The target was the bacterial small ribosomal subunit protein bS16.

Target sequence: MVVIRLARGGAKNRPFYNIVVTDSRNRRDGRFIERVGFYNPVAAEGSERIRLNSDRLAYWTGVGAQVSDAVAKLLKQQAA

Starting nanobody, numbered sequentially along the chain: EVQLVESGGGLVQAGGSLRLSCVASGIDVKYAFLAWYRQPPGNERDWVATIYSRTPVYADSVKGRFTVSRDNAKNTLYLQMNSLEPEDTATYYCWDVLDYIWGQGTLVTVSS

Computed backbone of the complex, before any changes:
Amino acid sequence: MVVIRLARGGAKNRPFYNIVVTDSRNRRDGRFIERVGFYNPVAAEGSERIRLNSDRLAYWTGVGAQVSDAVAKLLKQQAA
Amino acid sequence: EVQLVESGGGLVQAGGSLRLSCVASGIDVKYAFLAWYRQPPGNERDWVATIYSRTPVYADSVKGRFTVSRDNAKNTLYLQMNSLEPEDTATYYCWDVLDYIWGQGTLVTVSS
């Protein structure tokens, strides 16, 4: 099953998340099919906090990828 | 509560055109993550197109023939279908990707 989820990166106390398309059966961290954006909760003023590749999100969901609750929340916040 | 209502289906000759409507309530079509699917008789639902933000993405089988658009004032998503073929015969559904809400569907029949 293909899932769109957050993949944690960054340092302890400086979290950074890639938004990734992955196979939910894949148990190894860091393996994913495609990065479709990022979310940087500690972005400095004037720096991008969130970036979304809308075309790739549309494609992957169209072919059946599930959207994790965390990603769905970001997508709704960004649309507002 | 999100609700989606499709309309505009009917009988059309091969080569013809038809425009489907999906009227939304409970969400704002301008910002929504929406898709069109279709279910041919006796088959599974197939993806047709998805729109999130400004640019729709299409399945290969409909590229160049189908166009998605929105009318934000009417809170409506459209599917313009041109150069219709008998293989396009299906019940067409509007789908809210993030809320997992389907419309009731509208039947399109393309005669040869």

Nothing was measured in an assay; all structures and effects on binding are model predictions.

## Step 1: binder positions 55 and 98

Once p.Thr55Ser/p.Leu98Tyr was in the sequence, predicted affinity was far lower than for the starting design. In CDR2, Thr55 had rested against target Asp55, while Leu98 in CDR3 had lain among target Val67, Ala72, Leu75 and Lys76. The variant could not be placed reliably on the target. Tyrosine may have been too bulky for this largely nonpolar site, but the two effects could not be separated. The starting design remained the current lead.

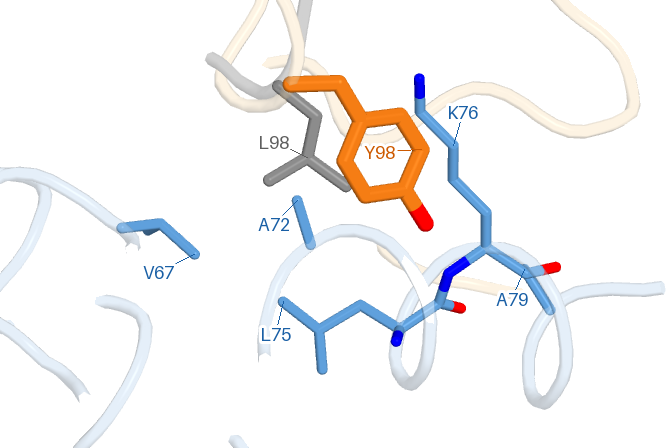
Binder p.Leu98Tyr beside target Val67, Ala72, Leu75 and Lys76, with the old side chain in gray, the new one in orange and target residues in blue. Throughout, dashed lines are the polar contacts of just the one model drawn; the text goes by what most predictions agree on, which may be fewer bonds.

## Step 2: binder positions 31 and 33

The p.Tyr31Leu/p.Phe33Trp variant was predicted to be a much worse binder than the current lead. Both positions lie in CDR1, where Tyr31 had touched target Ala79 and Phe33 had covered a helical patch formed by target Leu57, Ala58, Thr61 and Leu75. No dependable binding geometry emerged. The larger tryptophan ring may not have fitted, although this step alone could not assign the cause. Neither mutation was kept.

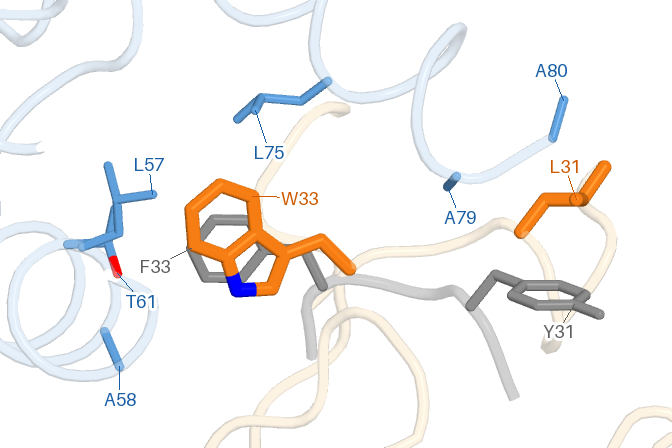
Binder p.Tyr31Leu/p.Phe33Trp with target Leu57, Ala58, Thr61, Leu75 and Ala79.

## Step 3: binder position 53

Here p.Ser53Arg raised predicted binding. Ser53 in CDR2 had only grazed target Ser54, whereas the longer arginine also reached target Leu52 and Gln78. Its reach may have helped, but these contacts were all faint and did not clearly explain the gain. The variant became the current lead.

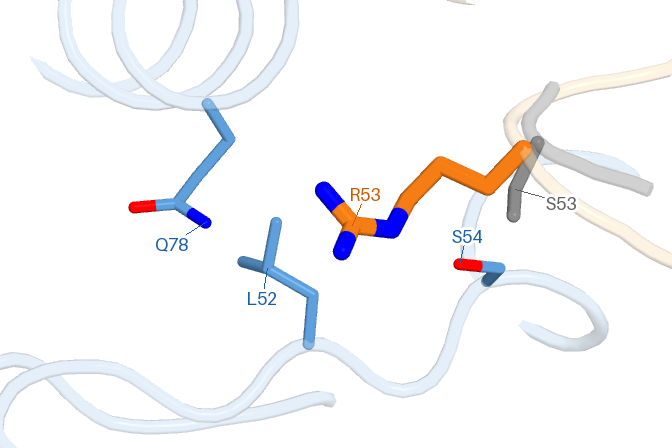
Binder p.Ser53Arg with target Leu52, Ser54 and Gln78.

## Step 4: binder position 33

The binder was altered by p.Phe33Arg, and its modelled grip on the target was greatly loosened. With the phenyl ring gone from target Leu57, Ala58, Thr61 and Leu75, the binder's placement became uncertain. A charged group is costly to bury among mostly nonpolar side chains, which probably accounted for the loss. Phe33 was retained.

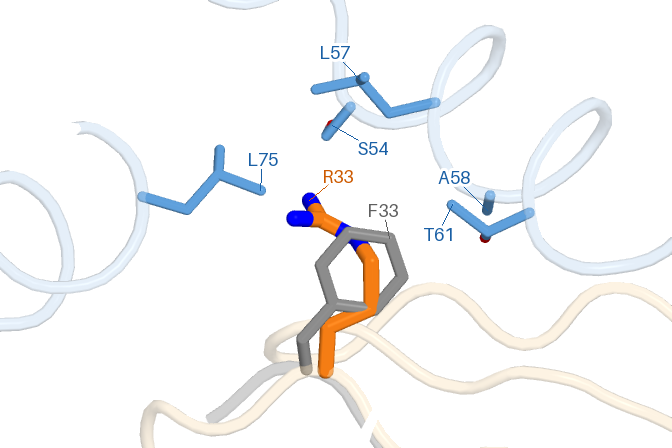
Binder p.Phe33Arg with target Leu57, Ala58, Thr61 and Leu75.

## Step 5: binder position 57

Given p.Val57Phe, computed binding dropped sharply. Val57 in CDR2 had sat against target Asp55, Ala58 and Tyr59; phenylalanine reached target Ser54 but left Tyr59. Binder Phe33 also lost target Leu57, and the framework residue Trp47 lost target Val63. A new hydrogen bond from binder Tyr100 to the backbone of target Val67 did not compensate. The large ring appeared to displace the neighbouring contacts, and the mutation was discarded.

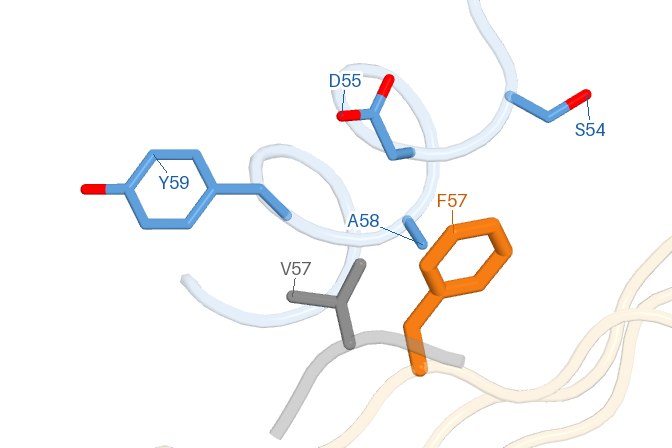
Binder p.Val57Phe with target Ser54, Asp55, Ala58 and Tyr59.

## Step 6: binder position 97

For the p.Val97Ile variant, predicted affinity declined. Both valine and isoleucine at this CDR3 position leaned on target Thr61, so the contacts did not account for the difference. There may have been little room for the added carbon. Val97 stayed in the current lead.

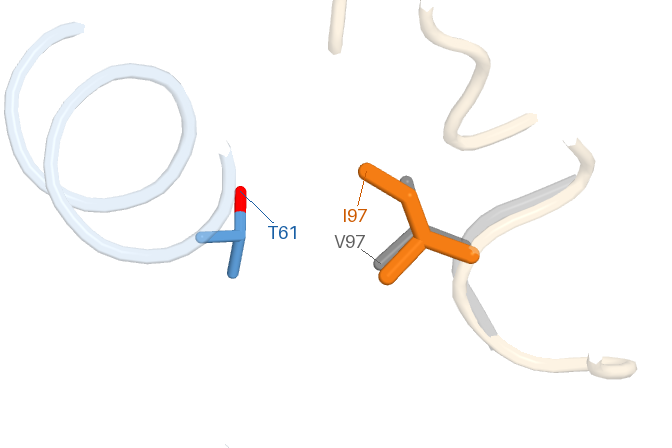
Binder p.Val97Ile with target Thr61.

## Step 7: binder positions 31 and 55

With p.Tyr31Leu/p.Thr55Lys in the sequence, expected affinity was essentially unchanged. Leu31 kept the contact with target Ala79 and added the terminal Ala80. Lys55 merely brushed target Asp55 and formed no salt bridge despite their opposite charges. Small effects may have cancelled, but the tolerance of Leu31 suggested that Trp33 had been the main difficulty in step 2. The pair was not carried forward.

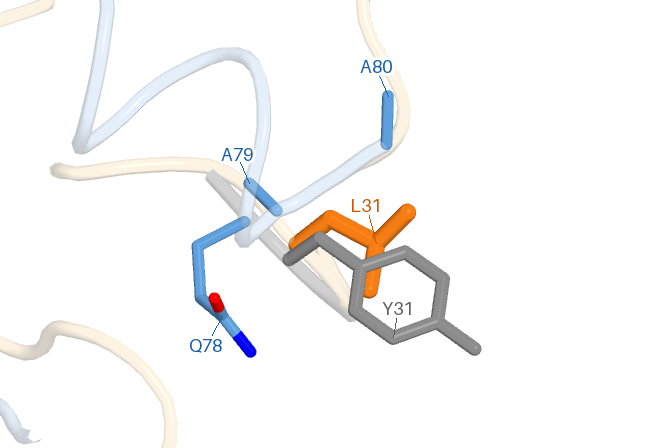
Binder p.Tyr31Leu with target Gln78, Ala79 and Ala80.

## Step 8: binder position 31

The p.Tyr31Thr variant was predicted to bind about as well as the current lead. Threonine met target Ala79 just as tyrosine had, suggesting that this contact near the end of the target chain needed no aromatic ring. The current lead kept Tyr31.

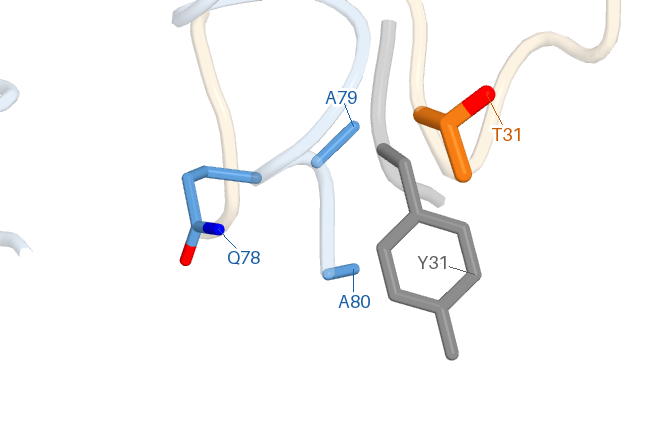
Binder p.Tyr31Thr with target Gln78, Ala79 and Ala80.

## Step 9: binder position 100

In this step, p.Tyr100Arg increased modelled binding. Tyr100 in CDR3 had only skimmed Val67, which lies in a target loop. Arginine donated a hydrogen bond to the backbone of that residue and formed a salt bridge with target Asp69 in the following helix. Its long, positively charged side chain suited both partners, apparently outweighing the loss of a hydrogen bond between binder Tyr52 and the backbone of target Leu75. Arg100 joined Arg53 in the current lead.

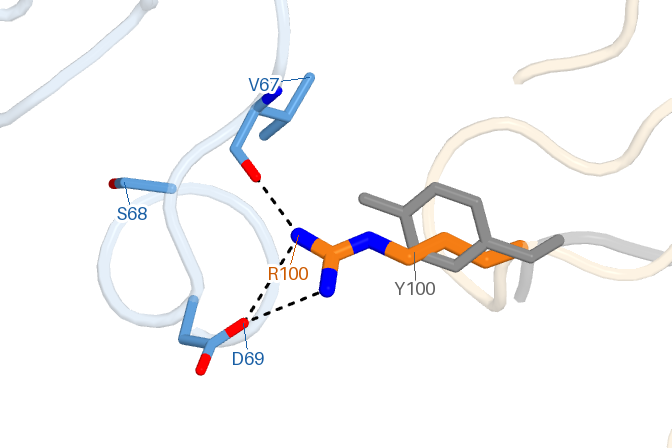
Binder p.Tyr100Arg with target Val67, Ser68 and Asp69.

## Step 10: binder position 100

The binder next received p.Arg100Ser, which loosened its predicted hold considerably. Short and uncharged, serine lost the bonds to target Val67 and Asp69 and made no lasting contact of its own. Binder Arg53 also left target Ser54. Binder Tyr37 and Tyr52 regained hydrogen bonds to the target backbone at Gly62 and Leu75, respectively, and binder Trp47 settled on target Tyr59, but these were not enough. The result supported a need for reach and charge, and Arg100 was retained.

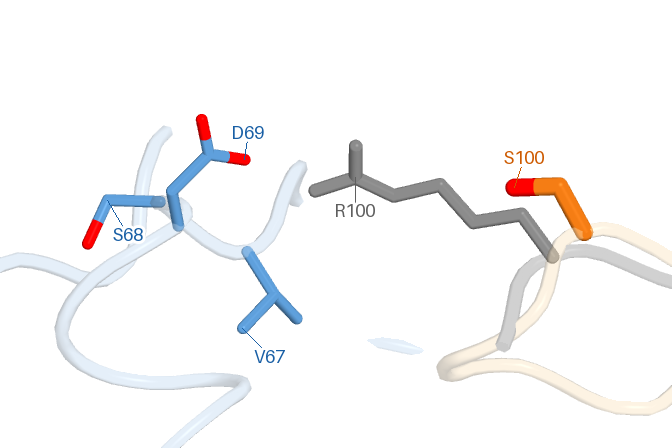
Binder p.Arg100Ser with target Val67, Ser68 and Asp69.

## Step 11: binder position 57

Predicted binding, given p.Val57Leu, fell steeply. Leucine held target Ala58 and Tyr59 but lost Asp55. Binder Trp47, Tyr52 and Arg53 parted from target Val63, Leu57 and Ser54, respectively. Gains elsewhere, including binder Leu98 against target Val67 and the Tyr52 hydrogen bond, did not offset this. As with phenylalanine, a side chain larger than valine seemed to disturb the fit along this helix. Val57 was kept.

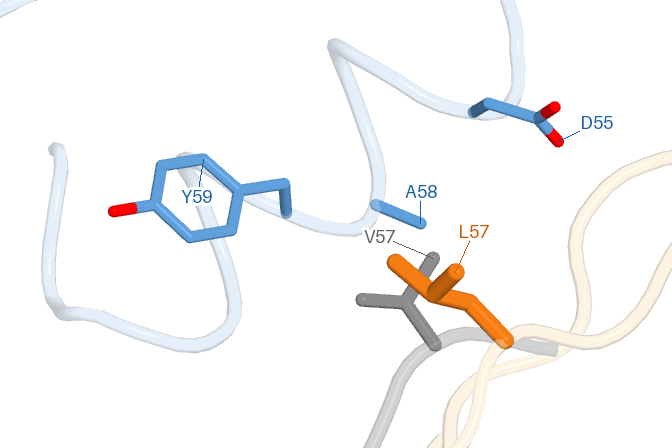
Binder p.Val57Leu with target Asp55, Ala58 and Tyr59.

## Step 12: binder positions 31 and 99

For the p.Tyr31Thr/p.Asp99Tyr variant, computed affinity improved. Thr31 preserved the contact with target Ala79. In CDR3, the salt bridge from Asp99 to target Lys76 gave way to tyrosine lying against the same lysine. Because p.Tyr31Thr alone had been neutral in an earlier lead, Tyr99 was the likelier source of the gain. An aromatic ring can cover the hydrocarbon stem of lysine, which may have been worth more than an exposed ion pair. Both mutations entered the current lead.

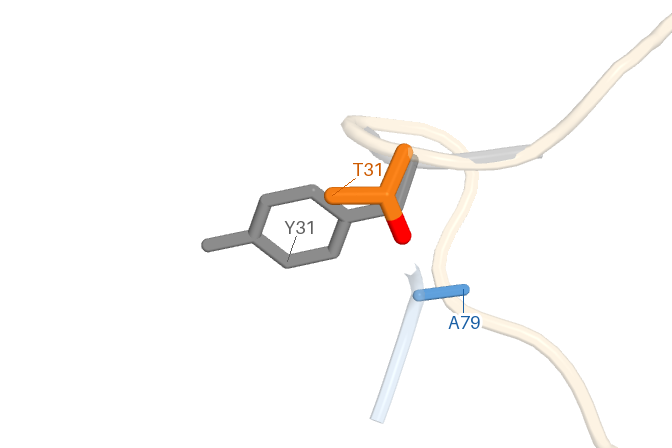
Binder p.Tyr31Thr with target Ala79.

## Step 13: binder position 98

Once p.Leu98Val was introduced, predicted affinity was lower. Valine still touched target Leu75 and Lys76 but no longer reached Ala72, and a new contact between binder Arg53 and target Leu52 did not make up the difference. The shorter side chain probably left the site underfilled. Leu98 was retained.

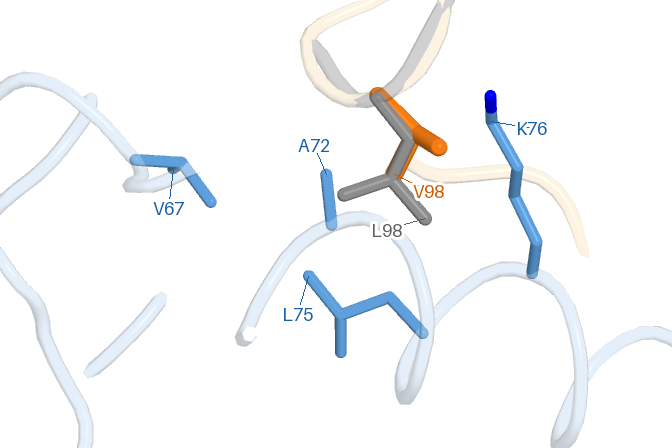
Binder p.Leu98Val with target Val67, Ala72, Leu75 and Lys76.

## Step 14: binder position 99

The p.Tyr99Gly variant was modelled as a weaker binder than the current lead. Lacking a side chain, glycine lost target Lys76, and it may also have made CDR3 more flexible. The hydrogen bonds from binder Tyr37 and Tyr52 to the target backbone returned, yet did not compensate. This was consistent with useful packing by Tyr99, which was kept.

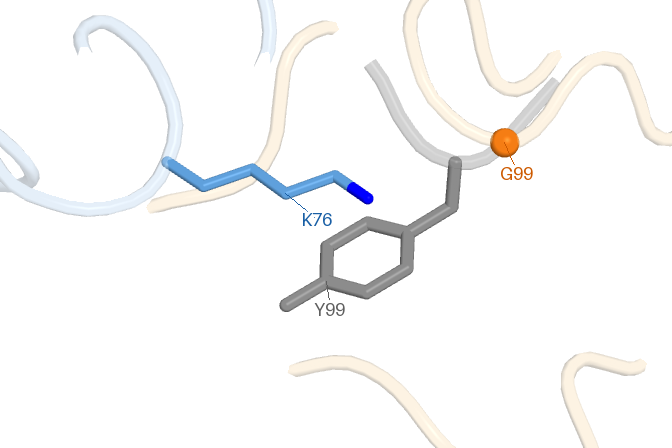
Binder p.Tyr99Gly with target Lys76.

## Step 15: binder position 52

Here p.Tyr52Ala lowered expected binding. The CDR2 tyrosine had spanned target Leu52, Ser54, Leu57 and Leu75, bridging a strand and both contacted helices. Alanine touched only Ser54, so the loss most likely came from uncovering the leucines. Tyr52 remained in the current lead.

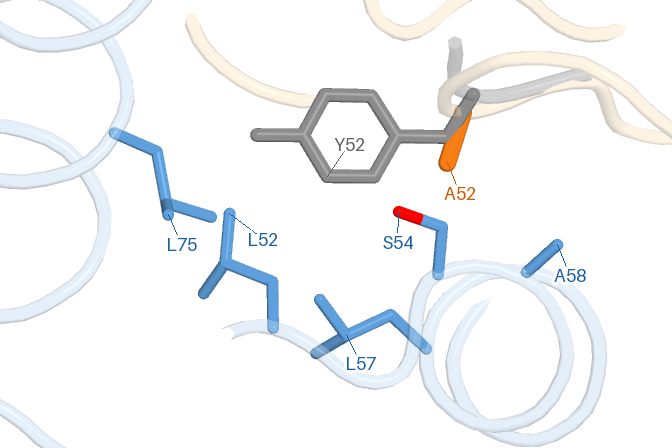
Binder p.Tyr52Ala with target Leu52, Ser54, Leu57 and Leu75.

## Step 16: binder positions 33 and 99

The binder was altered by p.Phe33Val/p.Tyr99Phe, and its predicted grip was much weakened. Phe99 still lay against target Lys76, but Val33 lost target Leu57 and Ala58 and scarcely reached Thr61 and Leu75. Binder Tyr52 also lost target Leu57, and the salt bridge from Arg100 to target Asp69 disappeared. The Tyr37 and Tyr52 hydrogen bonds returned, as did contact between binder Thr55 and target Asp55, without rescuing the variant. An underfilled site at position 33 was the more plausible cause, although neither mutation was tested alone. Both were discarded.

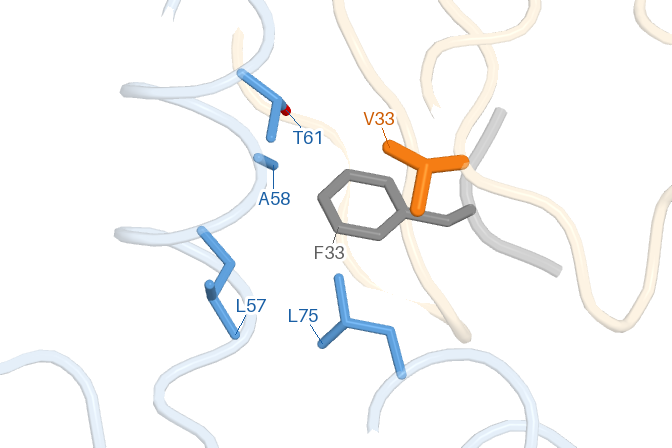
Binder p.Phe33Val with target Leu57, Ala58, Thr61 and Leu75.

## Final design and target preferences

The best design, reached in step 12, carried p.Tyr31Thr/p.Ser53Arg/p.Asp99Tyr/p.Tyr100Arg. It was predicted to bind far better than the starting nanobody, and its interface was modelled with confidence.

Final sequence: EVQLVESGGGLVQAGGSLRLSCVASGIDVKTAFLAWYRQPPGNERDWVATIYRRTPVYADSVKGRFTVSRDNAKNTLYLQMNSLEPEDTATYYCWDVLYRIWGQGTLVTVSS

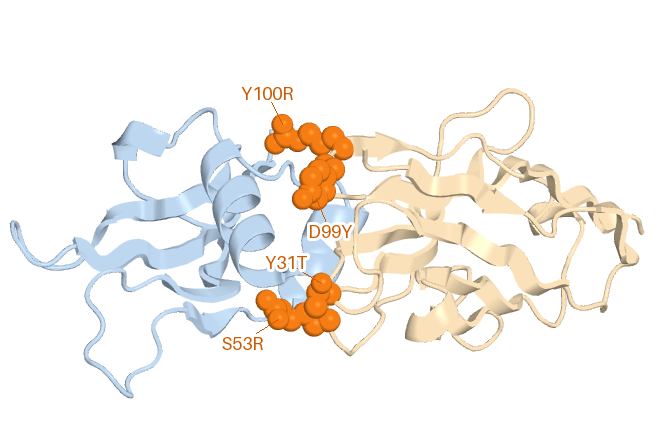
The whole final complex, with the target in pale blue, the binder in pale orange and side chains that differ from the start as orange spheres.

The predictions favored closely fitted, largely nonpolar side chains across the target's helices. Binder Phe33 and Tyr52 covered the patch around target Leu57 and Leu75, while Leu98 met target Ala72, Leu75 and Lys76. Compact valines were preferred at binder positions 57 and 97. Binder Trp47 and Thr50 completed this surface but were never varied.

Around that core, the predictions favored arginine at binder position 100 for target Asp69 and the Val67 backbone, tyrosine at 99 against target Lys76, and, for less evident reasons, arginine at 53. Binder position 31 tolerated varied side chains, and the Tyr37 and Tyr52 hydrogen bonds appeared dispensable. The changes to avoid, according to the predictions, were enlarging binder positions 57 or 97, shortening 52, 98, 99 or 100, and placing a charge at 33, where a larger or smaller side chain was probably unfavorable too.